Designing a nanobody against a bacterial DUF7352 domain-containing protein

The starting design is a nanobody (VHH) that lays its CDR3 loop along a strand of the target, a bacterial DUF7352 domain-containing protein, while CDR1, CDR2 and part of the framework meet nearby loops.

Target sequence: MQIWKFVLDPSVDPQAVKMPKGAEILTAREQGHNVCVWALVDPEAPTECRSFEVIGTGWEVPRRSRRYIGTAQIIDGSPLVFHVFEVM

Starting nanobody: EVQLLESGGGEVQPGGSLRLSCAASGFTVEETQMSWYRQAPGKQREWVSTIYKTGRTAYAESVKGRFTISRDNAKNTLYLQMSSLRAEDTAVYYCAKLASYTVRPGTNVDDDYYWGQGTLVTVKP

Co-folded model of the target and the binder:
């Protein structure tokens, strides 16, 4: 088992992320100016697609089943705040 | 092979404008995050702006309202339109491509990007 990092784009539309099957999502945070998710993975497992949303504070969002992962604050004079969810 | 070539830097008066270009090859600018960074003498490299794969844009507060990031997918080129330039905007400006959306163990954060060679912008006093 290893911890891998996945970079996300801001979007209310779900984005597909290829991960080793059975990945355990740990947290989402900023690193530098990237929105990132870390997951505990089996590197030998076949890949599957997981679905994530990266939503800015105050954006309108459609109703759907989602699980909160974490919040990224990209601060460089101005707060850019994105909330990361997995779409269930 | 990924290559990034910045151009359009030069000397300009305060309040002036410049347009920086970053010609890309080995990938399409639309398929990934593209960013501009800058480094003033004696300072750390700082983020300026990002255009995300979706076309959404983000800006550092120090440049918001004065700088505009854009891309021309037909020319495979990233742009930074700079206006109302100030002395503190003097720096080498770098084009950056996100290297990968999946980062495996053993990579440094600095390895998250491919970097261009930079283009110098000087805002005269």
């Amino acid at each position: 088992m290893q911890i891998w990092k996945f970079v996300l784009d801001p979007s209310v539309d779900p984005q597909a992320v290829k991960m080793p099957k059975g990945a355990e999502i740990l947290t989402a945070r900023e690193q530098g100016h990237n929105v990132c998710v870390w997951a505990l993975v089996d590197p030998e497992a076949p890949t599957e697609c997981r679905s994530f949303e990266v939503i800015g504070t105050g954006w309108e969002v459609p109703r759907r089943s989602r699980r909160y992962i974490g919040t990224a604050q990209i601060i460089d004079g101005s707060p850019l705040v994105f909330h990361v969810f997995e779409v269930m | 092979e990924v290559q990034l070539l910045e151009s359009g830097g030069g000397e300009v008066q305060p309040g002036g404008s410049l347009r920086l270009s970053c010609a890309a090859s080995g990938f399409t600018v639309e398929e990934t995050q593209m960013s501009w960074y800058r480094q003033a003498p004696g300072k750390q490299r700082e983020w300026v702006s990002t255009i995300y794969k979706t076309g959404r844009t983000a800006y550092a507060e120090s440049v918001k309202g004065r700088f505009t990031i854009s891309r021309d997918n037909a020319k495979n080129t990233l742009y930074l339109q700079m206006s109302s330039l100030r002395a503190e905007d003097t720096a080498v400006y770098y084009c950056a491509k996100l290297a990968s959306y999946t980062v495996r163990p053993g990579t440094n954060v600095d390895d998250d990007y491919y970097w261009g060679q930079g283009t110098l912008v000087t805002v005269k006093p």

Every complex described here is a computed model, so each binding outcome is a prediction rather than a measurement. Numbering runs sequentially along each chain, without an antibody scheme.

In CDR3, Tyr101 and Val103 pair backbone to backbone with target Val7 and Lys5. Binder Thr102, Arg104 and Pro105 gather around target Trp4, and Asp112 forms a salt bridge with target Lys5. CDR2 rests against target Asp9, Pro10 and Trp59. Each round mutates the parent, the best nanobody so far.

Round 1. What does D112H do in CDR3?

Result: The modelled interface deteriorates sharply, and the parent stays. Asp112 paired with target Lys5, whereas the histidine variant cannot be placed reliably on the target. Histidine carries no negative charge, so losing the salt bridge is the likely cause.

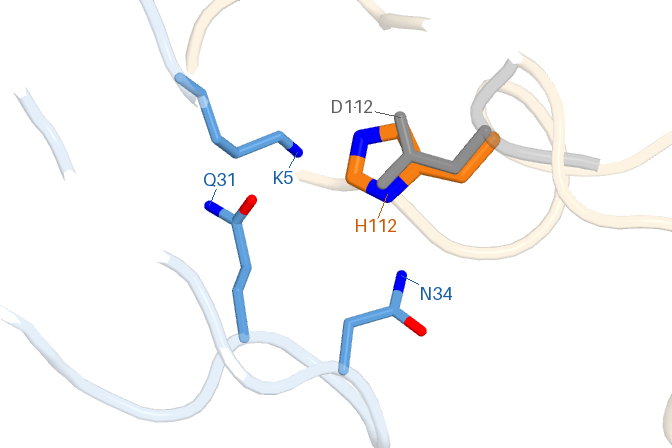
D112H overlaid on the parent's pose near target Lys5, Gln31 and Asn34, with the old side chain gray, the new one orange and target residues blue. Dashes in these pictures mark polar contacts in a single prediction; some don't hold up in repeat predictions, and the text doesn't count them.

Round 2. How does Y52D/V103Q/P105L/D112E fare?

Result: The modelled interface deteriorates greatly, and the set is dropped. The parent's residues met target Pro10, Lys5, Gln2 and Trp4, but the variant has no dependable pose for comparison. No single mutation can be blamed.

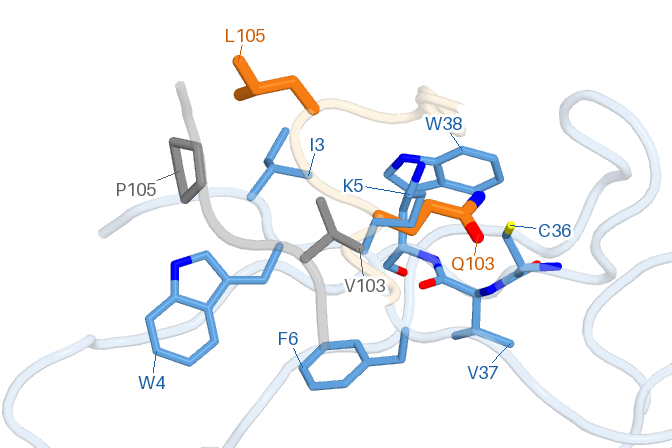
V103Q and P105L overlaid on the parent's pose, beside target Ile3, Trp4, Lys5 and Phe6.

Round 3. What follows from R56F in CDR2?

Result: The modelled interface improves, and R56F is carried forward. Arg56 lay against target Pro10 and Trp59, while Phe56 lies against target Pro10 and Phe82. An uncharged ring probably suits this nonpolar patch better. Nearby, binder Tyr52 and Thr54 gain hydrogen bonds to the target backbone at His33 and Pro10, respectively.

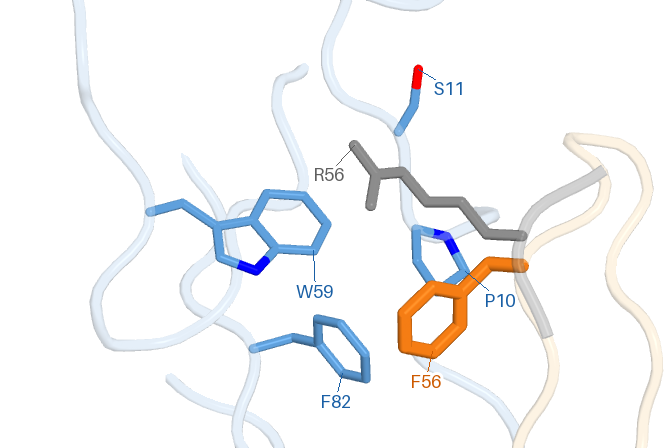
R56F among target Pro10, Ser11, Trp59 and Phe82.

Round 4. What happens with Q33L/T102P?

Result: The modelled interface deteriorates, so neither is kept. Leu33 still meets target Asp9 but lacks glutamine's hydrogen bond to the target Leu8 backbone. Pro102 gives up threonine's packing against target Trp4 and Phe6, and the newly gained CDR2 hydrogen bonds disappear. Proline may fit poorly in a paired strand, though this round does not isolate it.

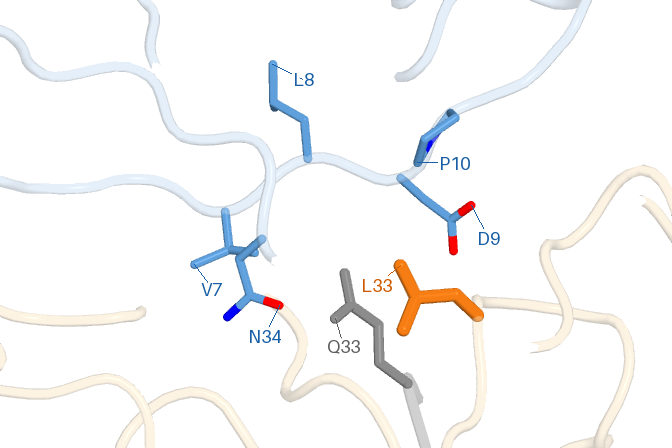
Q33L beside target Val7, Leu8, Asp9 and Asn34.

Round 5. What does D112E do on its own?

Result: The modelled interface improves, giving a new parent. Glu112 keeps the salt bridge to target Lys5, perhaps reaching it more comfortably with its extra carbon. Binder Phe56 adds contact with target Trp59, and binder Gln33 trades its hydrogen bond to target Leu8 for one to Asn34. A helpful mutation was thus hidden in the unfavorable set of round 2.

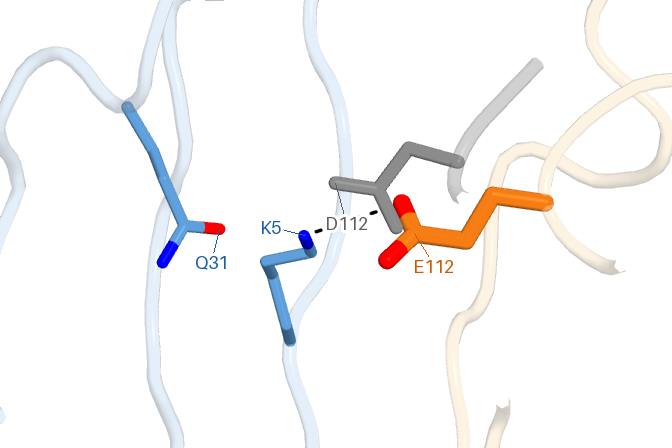
D112E with target Lys5 and Gln31.

Round 6. How does the parent respond to Y59S/L98R/Y101L/R104S?

Result: Its modelled interface deteriorates badly, and the set is discarded. Leu101 only grazes target Val7, losing tyrosine's backbone pairing there and its hydrogen bond to target Asp9. Ser104 scarcely reaches target Trp4, where arginine packed. Arg98 gains a salt bridge to target Asp9, apparently too little to offset a loosened CDR3. Binder position 59 makes no lasting contact either way.

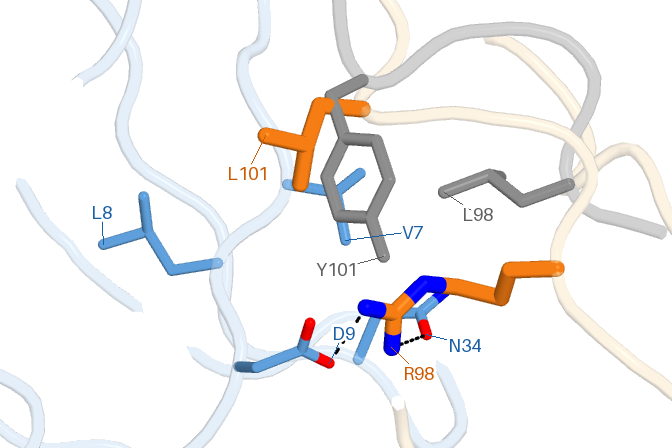
Y101L and L98R near target Val7, Leu8, Asp9 and Asn34.

Round 7. What comes of S35M/Y52L/P105M/E112W?

Result: A large deterioration in the modelled interface leaves the parent in place. The variant has no trustworthy placement, so its contacts are unknown. It removes the acid facing target Lys5, the tyrosine bonded to the target His33 backbone and the proline against target Trp4, any of which could matter.

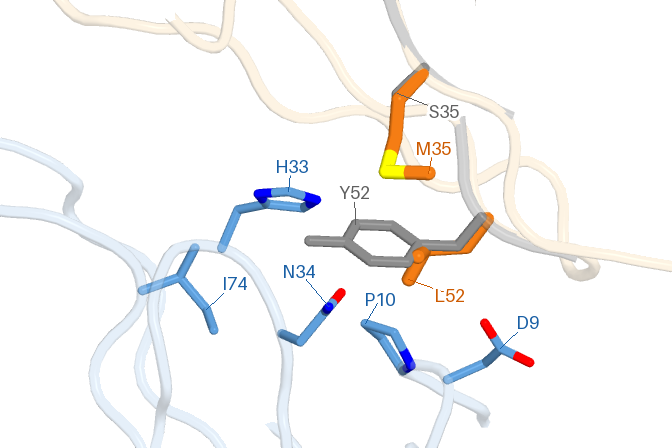
Y52L and S35M overlaid on the parent's pose, near target Asp9, Pro10, His33 and Asn34.

Round 8. What is the effect of V103I?

Result: The modelled interface is essentially unchanged, and valine stays. Both residues pair with the backbone of target Lys5 and pack against that residue. Isoleucine's extra carbon finds no new partner.

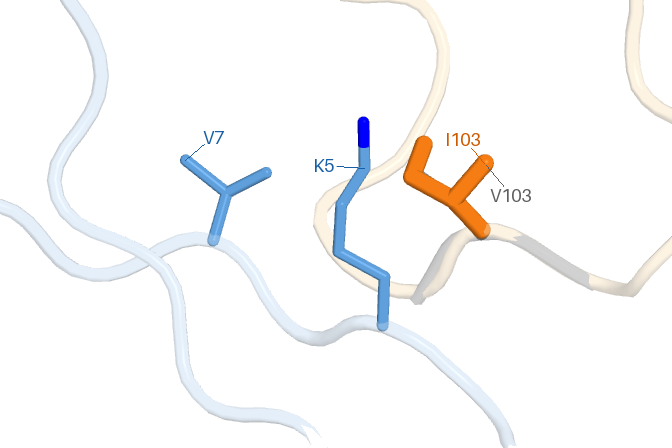
V103I beside target Lys5 and Val7.

Round 9. How does Q33L/R104K fare?

Result: The modelled interface improves, and both mutations join the parent. Leu33 gives up glutamine's hydrogen bond to target Asn34 and only brushes the surface, while Lys104 rests on target Trp4 as arginine did. The backbone of binder Lys53 gains a hydrogen bond to target Asp9, but the contacts do not clearly explain the improvement.

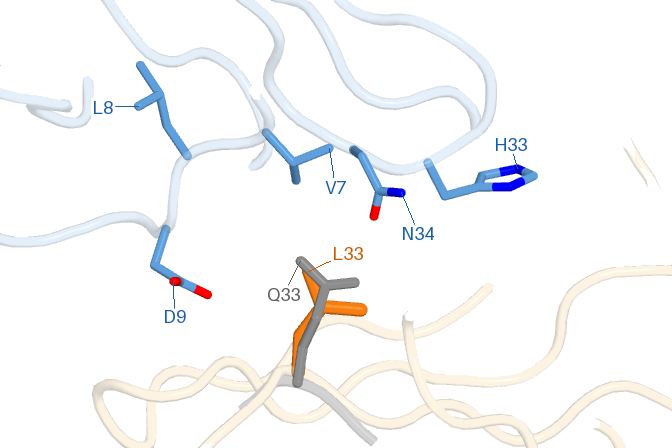
Q33L near target Val7, Asp9, His33 and Asn34.

Round 10. What does T102V/V103I change?

Result: The modelled interface holds about level, so the parent stays. Val102, similar in shape to threonine, covers the same target Trp4 and Phe6, and Ile103 keeps the pairing with target Lys5. The threonine hydroxyl seems dispensable. New framework contacts with target Asp76 bring no evident benefit.

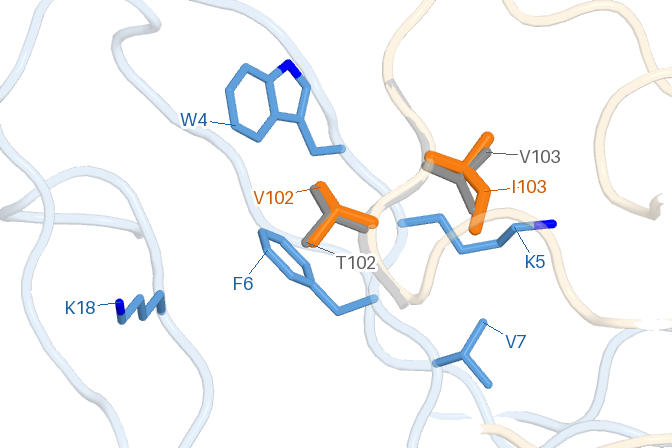
T102V and V103I along target Trp4, Lys5, Phe6 and Val7.

Round 11. What happens with K53S/Y101F?

Result: The modelled interface deteriorates steeply, and neither is kept. Phe101 preserves the backbone pairing with target Val7 but loses tyrosine's hydrogen bond and packing with target Asp9. Ser53 replaces lysine's packing against that aspartate with a hydrogen bond, and contacts with target Pro10 and Gln2 are lost elsewhere. The missing tyrosine hydroxyl is a plausible cause, though serine may contribute.

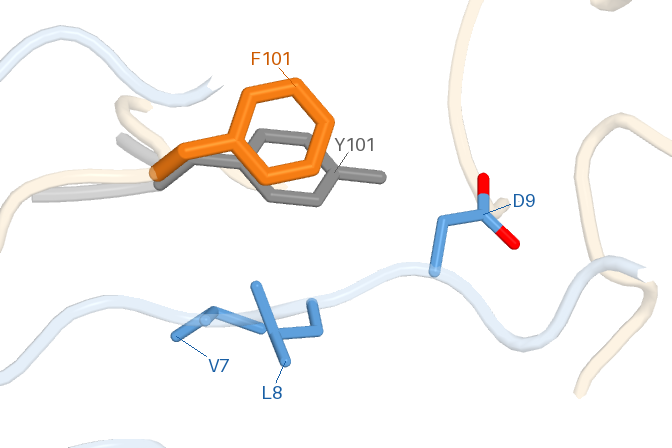
Y101F beside target Val7, Leu8 and Asp9.

Round 12. What does Y52G/K53M do in CDR2?

Result: The pair is dropped because the modelled interface deteriorates. Tyr52 lay against target Asp9 and Pro10 and bonded to the target His33 backbone, whereas glycine hardly reaches the aspartate. Met53 keeps the backbone hydrogen bond to target Asp9 but not lysine's packing. Thinner coverage of this target loop probably explains the loss.

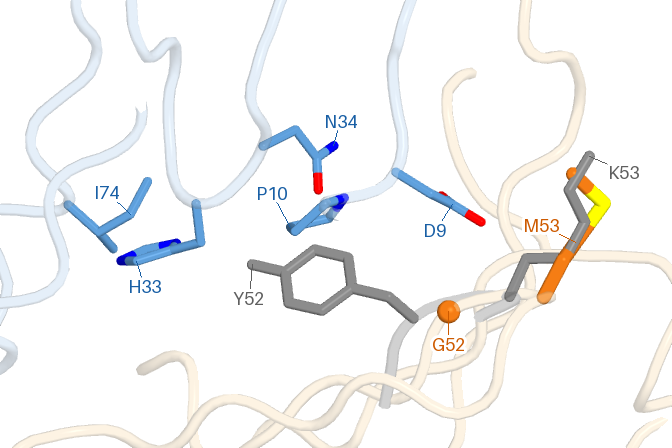
Y52G and K53M near target Asp9, Pro10 and His33.

Round 13. What comes of K53R/T54N/A58L/T102V?

Result: The modelled interface improves, and all four are carried forward. Arg53 adds a salt bridge to target Asp9. Where Ala58 merely skimmed target Leu80, Leu58 nestles against target Ile74, Ile75 and Phe82. Asn54 and Val102 repeat their predecessors' contacts, while binder Tyr52 loses its bond to target His33. The new charge pair and nonpolar packing are the likeliest contributors, but neither is tested alone.

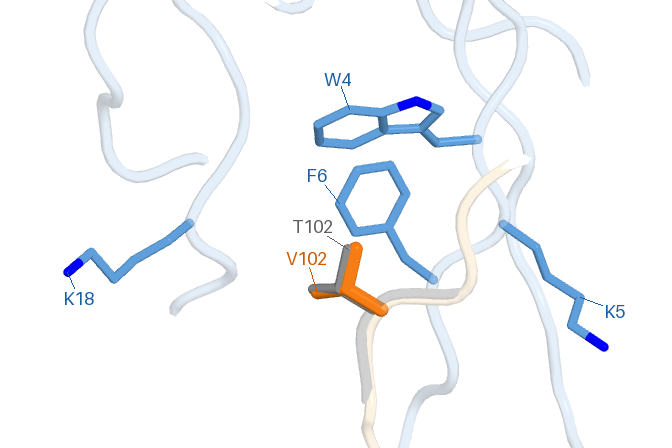
T102V beside target Trp4, Lys5, Phe6 and Lys18.

Round 14. How does Y52H/K104L/P105N/E112Q compare with the parent?

Result: The modelled interface deteriorates, and the parent stands. Gln112 reduces the salt bridge with target Lys5 to a hydrogen bond, and Asn105 loses proline's hold on target Gln2 and Trp4. These losses may outweigh the new hydrogen bond from His52 to target Asp9. Leu104 still meets target Trp4.

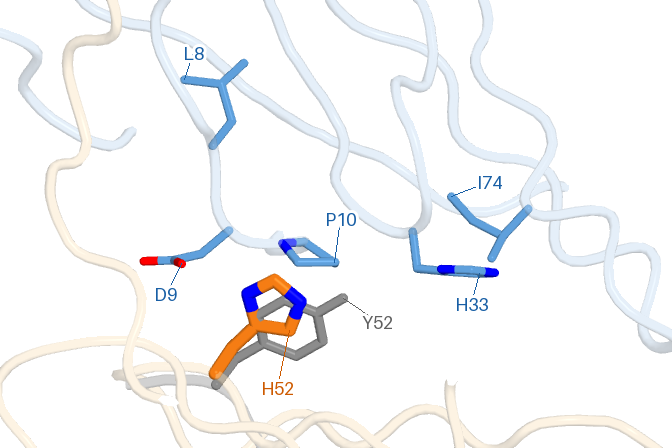
Y52H among target Leu8, Asp9, Pro10 and His33.

Round 15. What is the effect of R53K/V103K?

Result: With this pair the modelled interface deteriorates, so it is set aside. Lys53 retains the backbone hydrogen bond to target Asp9 but not the salt bridge, suggesting that arginine's reach matters. Lys103 keeps valine's contacts but puts a positive charge beside target Lys5. Either could be responsible, and binder Leu58 also loses touch with target Ile74 and Ile75.

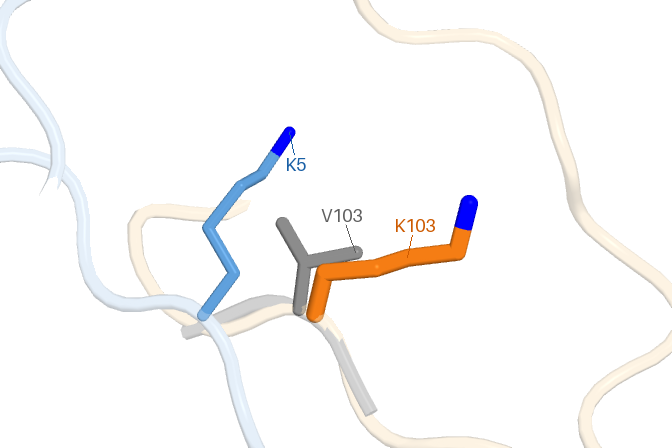
V103K beside target Lys5.

Round 16. What follows from F56R/L58I/E112D/Y113R?

Result: The modelled interface stays much the same, and the parent is retained. Arg56 loses target Phe82, and Ile58 shifts from target Ile74, Ile75 and Phe82 to Leu80. Asp112 keeps its salt bridge, while Arg113 keeps tyrosine's hydrogen bond to target Asn34 and adds one to the target Gly32 backbone. This gain and new framework contacts with target His33 and Ile74 may balance the losses.

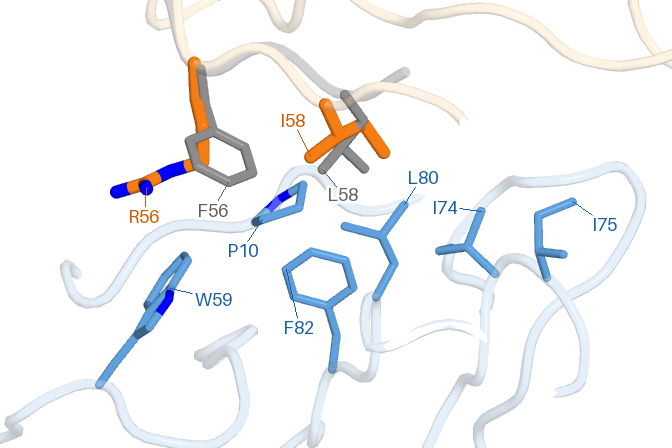
L58I and F56R among target Pro10, Trp59, Ile74, Ile75, Leu80 and Phe82.

Round 17. What does Y101W do?

Result: The modelled interface deteriorates severely, and tyrosine stays. Trp101 keeps tyrosine's contacts with target Val7 and Asp9 and even adds target Leu8. Binder Arg53 exchanges its backbone hydrogen bond to target Asp9 for packing. The larger ring may disturb the local fit, but the contacts do not account for so large a drop.

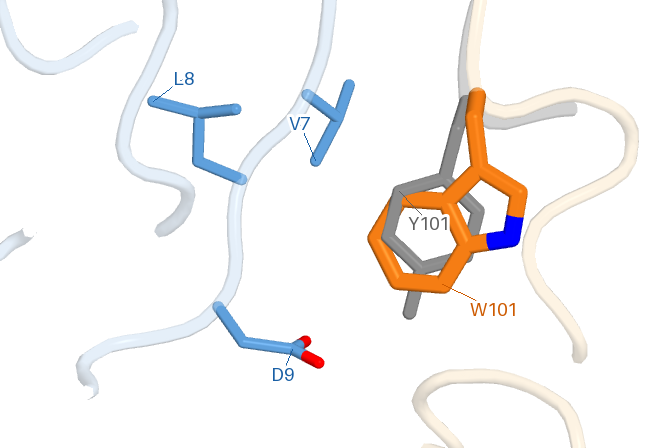
Y101W beside target Val7, Leu8 and Asp9.

The best design overall comes from round 13, with a confidently modelled interface that is greatly improved over the start. It carries Q33L/K53R/T54N/R56F/A58L/T102V/R104K/D112E.

Final nanobody: EVQLLESGGGEVQPGGSLRLSCAASGFTVEETLMSWYRQAPGKQREWVSTIYRNGFTLYAESVKGRFTISRDNAKNTLYLQMSSLRAEDTAVYYCAKLASYVVKPGTNVDDEYYWGQGTLVTVKP

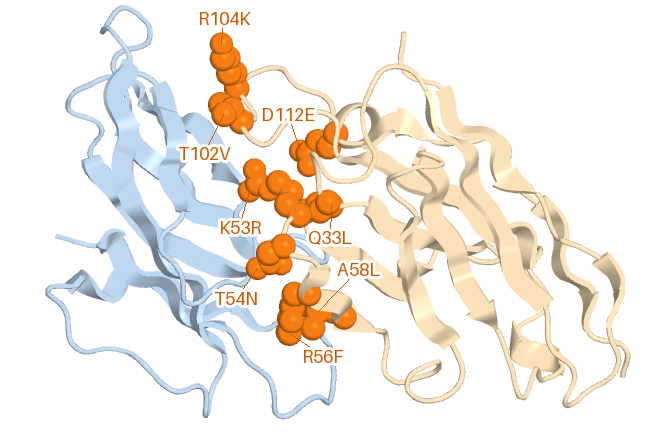
The whole final complex, with the target pale blue, the binder pale orange and side chains that differ from the start as orange spheres.

Against this target, the predictions favor a CDR3 whose positions 101 and 103 pair with the target backbone at Val7 and Lys5. Tyrosine is preferred at binder 101, where it also bonds to target Asp9, and valine or isoleucine serves at 103. Around target Trp4, the binder does well with threonine or valine at 102, lysine or arginine at 104, and proline at 105. Target Lys5 calls for an acid at binder 112, with glutamate ahead of aspartate in direct comparison.

In CDR2, the predictions favor Tyr52 and Arg53 around target Asp9, a hydrogen-bonding side chain at 54, and nonpolar Phe56 and Leu58 over target Pro10, Trp59, Ile74, Ile75 and Phe82. Of these, only Phe56 is tested alone. The clearest things to avoid are histidine at binder 112 and tryptophan at 101. Grouped mutations also caution against other replacements of Tyr101, removing the acid at 112, replacing Tyr52 or Pro105, and placing proline at 102 or lysine at 103.